# Reshaping a nanobody against a HicB family nuclease

The target was a putative RNase H-like HicB family nuclease from Acidobacteriaceae.

Target sequence: MTKTFLVVYAKVPGKNFAGQAPDVPGCVSAGDTLEEMRVMMREGLESHFQVMTEYGERLPEPATTSVDFKDDDFEDVEYFVVEHLQVEMPVQHHKGEAISA

Starting nanobody, numbered sequentially along the chain: QVQLVESGGGLVQAGGSLRLSCAASGFTSDVYVMHWYRQAPGKEREWVAAITSTNDNTHYADSVKGRFTISRDNAKNTVYLQMNSLKPEDTAVYYCNVNEFLGKFDLDTYWGQGTQVTVSA

Co-folded model of the target and the binder:
Amino acid sequence: MTKTFLVVYAKVPGKNFAGQAPDVPGCVSAGDTLEEMRVMMREGLESHFQVMTEYGERLPEPATTSVDFKDDDFEDVEYFVVEHLQVEMPVQHHKGEAISA
Amino acid sequence: QVQLVESGGGLVQAGGSLRLSCAASGFTSDVYVMHWYRQAPGKEREWVAAITSTNDNTHYADSVKGRFTISRDNAKNTVYLQMNSLKPEDTAVYYCNVNEFLGKFDLDTYWGQGTQVTVSA
Repeated sequence: MTKTFLVVYAKVPGKNFAGQAPDVPGCVSAGDTLEEMRVMMREGLESHFQVMTEYGERLPEPATTSVDFKDDDFEDVEYFVVEHLQVEMPVQHHKGEAISA
Repeated sequence: QVQLVESGGGLVQAGGSLRLSCAASGFTSDVYVMHWYRQAPGKEREWVAAITSTNDNTHYADSVKGRFTISRDNAKNTVYLQMNSLKPEDTAVYYCNVNEFLGKFDLDTYWGQGTQVTVSA
């Protein structure tokens, strides 16, 4: 089963991209190119969800559909890339049951 | 400031194995991503693998999946790249790289000096 999450990549001047998904706080990724960011972000989210399942946590649902960037969000950020990323979701089980990835 | 020192490179025959190490020091945050990159002479730098500090998530370029394994020893602040089934096309200088997160989308980037890996036919 797949779900589509909005993801944000920030290009820091002279440095790599930093990536986050607003609906999945605590999952951060970095990469040197946009293609690398897509790999890092997709696999990072999938691994993050697997860990959440192993600890019996409820998986987040995609809810954010757009991002309103404020002036201070561009402090030390050259530009943002916003995209919708298809992510493979684990089967959510009753508390205490683990799923192998 | 973060300092990175790679080691473990060398000459090996095709089909062989090597383990690279990246010893890190000087972190001011416990949220970072460590990468391995490689660069062959006359070619552009290529991303190889990555591991996160927060949950040890691992990621690999397609060209190395199933052959290379990245891992981390938190107690030693050291990241490893286990390279198996090596091919002549894996010949390159391998670099360790860190992105240290200092806040929302605020990161610093650091590079090591590189270690040479040569795979003979």

Nothing was measured: all structures and effects on binding were computational predictions.

## 1. T52F, N57I, L107F, T109H

In the starting nanobody, the initial reference, Thr52 grazed target Val28 and Asn57 hydrogen-bonded to the target's Gly44 backbone. Leu107 lay against target Val12 and Ala18, its backbone bonded to Lys15, while Thr109 brushed target Lys15 and Asn16.

The variant ranked lower. It had no reliable pose, and the loss could not be assigned to any one replacement.

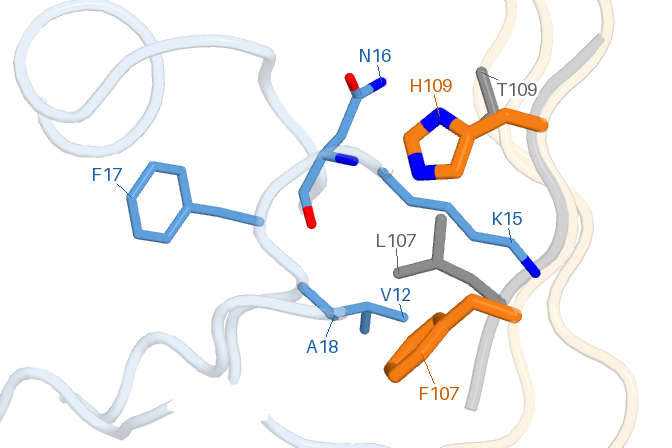
L107F and T109H laid onto the reference pose, with old side chains gray, new ones orange, and target Val12, Lys15, Asn16 and Ala18 blue. Dashes in these pictures mark polar contacts in a single prediction; only those that persist from model to model count as bonds in the text.

## 2. L107A

This replacement trimmed the CDR3 leucine resting on target Val12 and Ala18.

Computed binding went down, and the nanobody's placement became uncertain. Alanine can still make a backbone hydrogen bond, so lost hydrophobic packing was the likely cause.

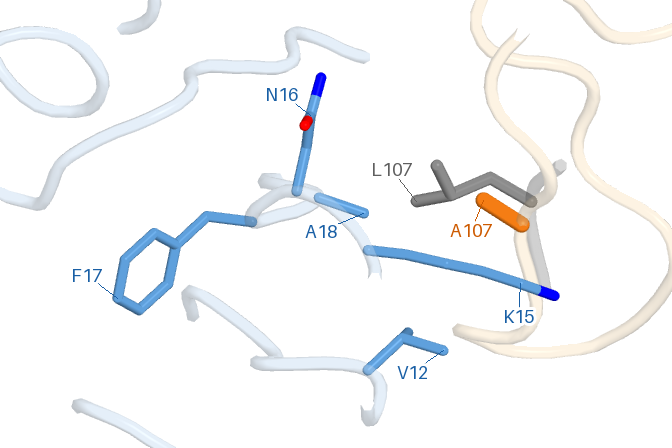
L107A beside target Val12, Lys15 and Ala18.

## 3. N57A, H59M, F105Y

In CDR2, Asn57 bonded to target Gly44, while His59 touched target Met40 and hydrogen-bonded to Glu43. In CDR3, Phe105 covered target Val8, Ala10, Gln20 and Phe80.

The modelled interaction got stronger, and this variant became the reference. Ala57 settled against target Ser47 and His48, Met59 along target Met40, Glu43 and Gly44, and Tyr105 on target Val8, Ala10, Val77 and Phe80. Binder Ala50 left target Met40, but Thr54 gained a hydrogen bond to the target's Gly26 backbone, and Asn55 reached target His48 and Val51. A small alanine and a flexible methionine may have seated CDR2 better on the target helix, although no replacement was tested alone.

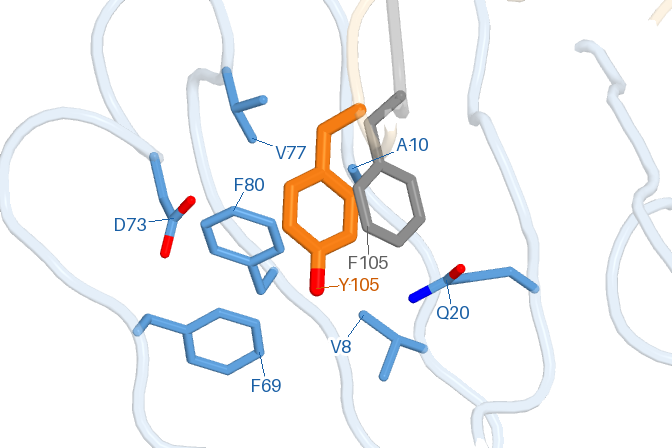
F105Y among target Val8, Ala10, Gln20, Val77 and Phe80.

## 4. V31Y, V33F, F101M

These binder positions surrounded target Val28. Val31 skimmed it, Val33 also touched target Ser29, and Phe101 extended to target Ala18 and Ala30.

Together the replacements were predicted to impair binding severely, leaving no dependable pose. The new CDR1 rings may have crowded the target strand, or methionine may have substituted poorly for a flat aromatic face.

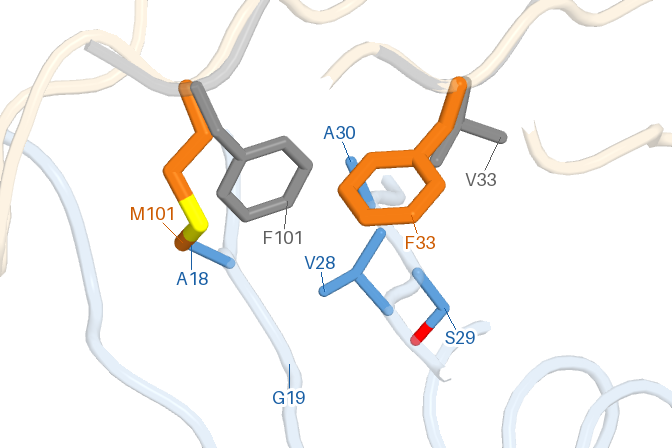
F101M and V33F laid onto the reference pose near target Ala18, Val28, Ser29 and Ala30.

## 5. T52L, D56G, G103K, T109E

Thr52 only grazed target Val28, as Asp56 did target Ser47. Gly103 had no steady partner, and Thr109 now hydrogen-bonded to target Asn16.

Computed binding went up, and all four replacements were carried forward. Leu52 packed against target Cys27 and Val28, Lys103 formed a salt bridge with target Asp76, and Gly56 made no lasting contact. Glu109 kept the bond to target Asn16 but sat near the like-charged Asp32. The backbone of binder Lys104 gained a bond to target Gln20, while framework Tyr37 lost its bond to target Glu36. Fuller hydrophobic packing and the new charge pair plausibly helped, though their shares were unresolved.

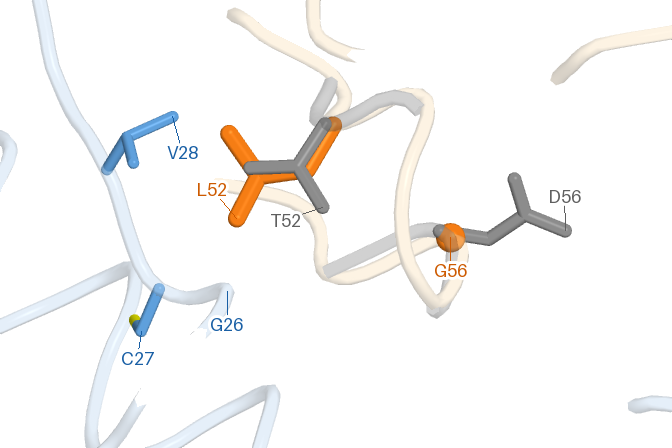
T52L and D56G with target Gly26, Cys27 and Val28.

## 6. T58A, N99A, L107P

Thr58 bonded through its backbone to target Ser47. Asn99 hydrogen-bonded to target Asn16 and touched Ala30, and Leu107 retained its starting contacts.

This variant ranked far lower and could not be placed with confidence. Proline lacks an amide hydrogen and restricts the backbone, so it may have distorted CDR3; removing the Asn99 amide could also have contributed.

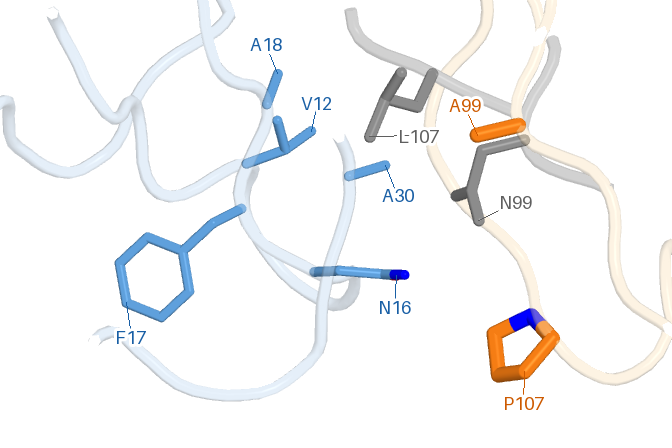
L107P and N99A laid onto the reference pose near target Val12, Asn16, Ala18 and Ala30.

## 7. Y105L

Tyr105 spanned target Val8, Ala10, Gln20, Val77 and Phe80.

With leucine there, the modelled interaction got much weaker and no convincing pose emerged. Both phenylalanine and tyrosine had been accommodated, suggesting that this patch needed a broad ring as well as hydrophobicity.

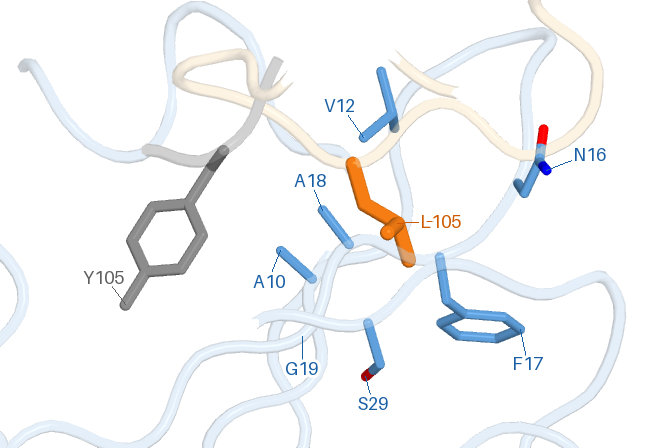
Y105L laid onto the reference pose near target Ala10, Val12 and Ala18.

## 8. E109A

Glu109 hydrogen-bonded to target Asn16, close to the target's acidic Asp32.

Computed binding went down sharply, without a trustworthy pose. The polar contact was probably worth more than any relief from charge repulsion.

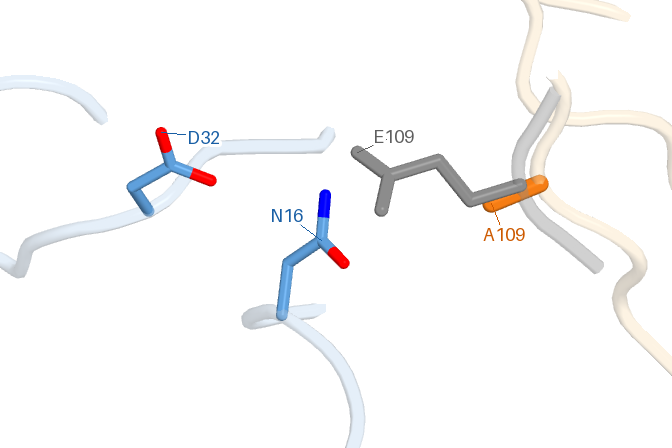
E109A laid onto the reference pose beside target Asn16 and Asp32.

## 9. V33A, L52I, N99Q

Val33 lightly touched target Val28 and Ser29, Leu52 rested on target Cys27 and Val28, and Asn99 engaged target Asn16 and Ala30.

The combination ranked much lower, with its placement unresolved. These chemically conservative replacements altered length or branching, hinting that shape mattered closely at one or more of the positions.

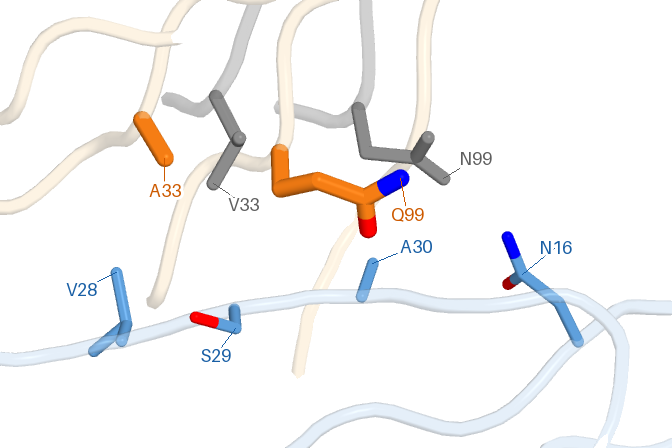
N99Q and V33A with target Asn16, Val28, Ser29 and Ala30.

## 10. L102K

Leu102, in CDR3, had no steady contact with the target.

Lysine was predicted to improve binding, and the variant became the reference. Lys102 found no steady partner either, but Lys104 gained packing and a salt bridge with target Asp73, while Tyr105 picked up target Ala18 and left Val77 and Phe80. The benefit was presumably indirect: added positive charge may have suited the target's acidic loop, or lysine may have favored a different CDR3 conformation.

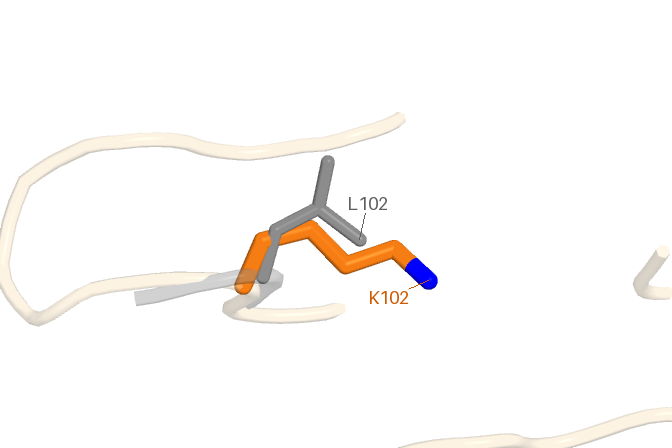
L102K, with no target residue near enough to be drawn.

## 11. A57G, T58K, Y105E, D108G

Ala57 lay against target Ser47 and His48, and the Thr58 backbone bonded to that serine. Tyr105 now covered target Val8, Ala10, Ala18, Gln20, Asp73 and Phe74, while Asp108 paired with target Lys15.

The modelled interaction became far weaker, with no reliable pose. Possible causes included the removed salt bridge and an acid placed on a largely nonpolar patch beside target Asp73.

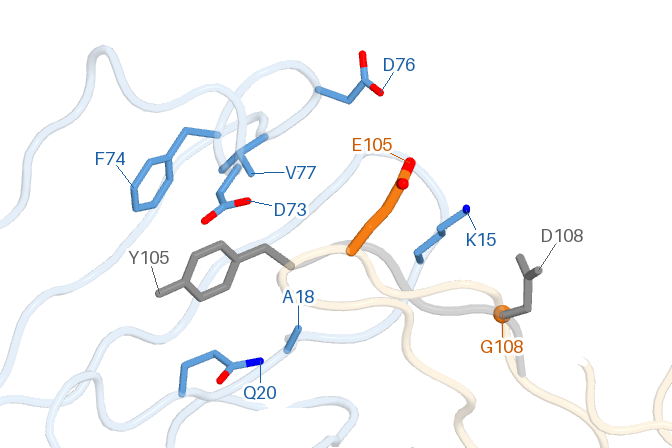
Y105E and D108G laid onto the reference pose near target Lys15, Gln20, Asp73 and Phe74.

## 12. M59L, K104P, Y105L

Met59 lay along target Met40, Glu43 and Gly44, Lys104 engaged target Gln20 and Asp73, and Tyr105 covered the patch around target Ala10.

Computed binding went steeply down, and the pose was uncertain. Y105L had already been costly alone; proline removed the Lys104 charge and may also have disturbed its backbone bond.

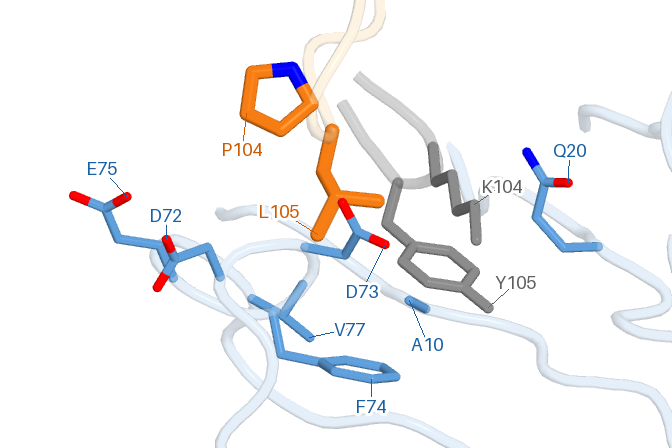
Y105L and K104P laid onto the reference pose near target Ala10, Gln20, Asp73 and Phe74.

## 13. M59K, F101T, K104H, Y105R

Met59, Lys104 and Tyr105 had the contacts just described, and Phe101 rested on target Ala18 and Val28.

These replacements were predicted to impair binding greatly. No clear pose was available to explain why, but exchanging large packing residues for polar or charged ones probably eroded the hydrophobic interface.

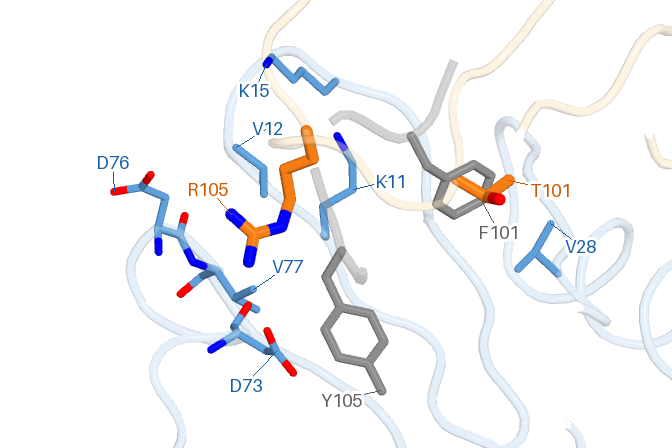
Y105R and F101T laid onto the reference pose near target Val12, Lys15, Val28 and Asp76.

## 14. N55G, D106G, L107H

Asn55 hydrogen-bonded to the backbone and side chain of target His48 and touched Val51. Asp106 paired with target Lys15 near the like-charged Asp76. Leu107 bonded through its backbone to target Lys15 and contacted Asn16, Ala18 and Ala30.

The variant ranked far lower, and its pose shifted. Both glycines made only glancing contacts, although His107 touched target Val12 and Ala18 and bonded to Asn16. Binder His35 lost its bond to the target's Ala30 backbone, and Lys104 its packing against target Gln20 and Asp73. The glycines may have both removed anchors and loosened the loops.

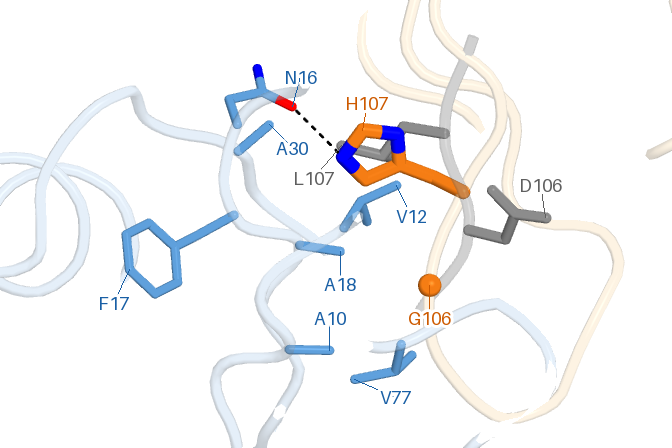
L107H and D106G among target Ala10, Val12, Asn16 and Ala18.

## 15. E109N

Glu109 still hydrogen-bonded to target Asn16, near Asp32.

With asparagine, the modelled interaction got weaker. Asn109 scarcely reached target Asn16, while binder Val33 and Asn55 lost their packing against target Val28 and Val51, respectively. As with alanine, losing the hydrogen bond seemed to outweigh removing the repulsion. Threonine had also made that bond, so geometry probably mattered more than length alone.

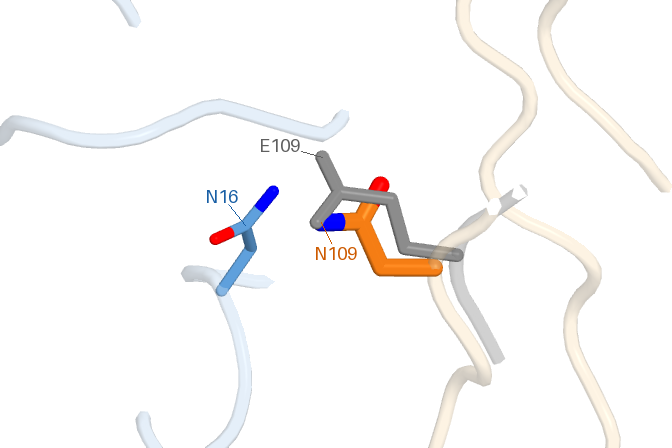
E109N beside target Asn16.

## 16. T54S, N55M, T58Y, M59R

Thr54 hydrogen-bonded to target Gly26, Asn55 to target His48, and the Thr58 backbone to target Ser47. Met59 lay along the target helix.

Computed binding went down substantially. Met55 packed against target His48, Val51, Met52 and Tyr55, Tyr58 added packing on target Ser47 and Val51, and Arg59 hydrogen-bonded to target Val28, Ser29 and Met40. However, the bonds to target Gly26 and His48 disappeared, as did a salt bridge from Lys103 to target Glu75. The new contacts may not have repaid those losses and the cost of desolvating arginine.

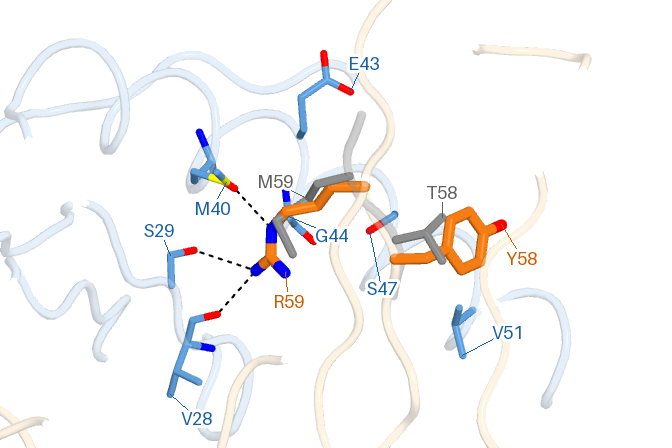
M59R and T58Y with target Val28, Ser29, Met40, Ser47 and Val51.

## What the predictions favored

Variant 10 was the best design, ranking far higher than the start, with a confidently predicted interface. It carried T52L, D56G, N57A, H59M, L102K, G103K, F105Y and T109E.

Final sequence: QVQLVESGGGLVQAGGSLRLSCAASGFTSDVYVMHWYRQAPGKEREWVAAILSTNGATMYADSVKGRFTISRDNAKNTVYLQMNSLKPEDTAVYYCNVNEFKKKYDLDEYWGQGTQVTVSA

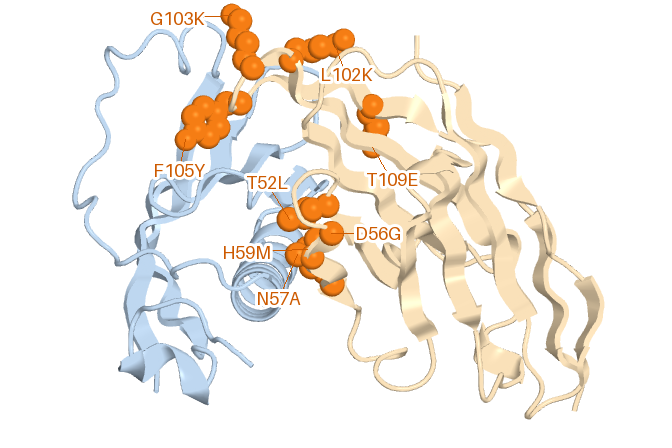
The final complex, with the target pale blue, the binder pale orange and side chains that differ from the start as orange spheres.

The clearest evidence came from single replacements in CDR3. The predictions favored an aromatic ring at binder position 105 over target Val8 and Ala10, leucine at 107 against target Ala18, glutamate at 109 bonding to target Asn16, and lysine over leucine at 102.

Other preferences rested on grouped replacements and modelled contacts. Lys103 and Lys104 complemented the target's Asp73, Glu75 and Asp76, while Asp106 and Asp108 paired with target Lys15. Hydrophobic Val31, Val33, Leu52 and Phe101 surrounded target Val28. Small Ala57 and flexible Met59 fitted the target helix, with Thr54 and Asn55 supplying hydrogen bonds nearby.

The predictions argued against losing the ring at 105 or trimming Leu107 or Glu109. More tentatively, they disfavored prolines in CDR3, bulky rings at 31 and 33, positive charge at 59, and trading CDR2's hydrogen bonds for extra bulk.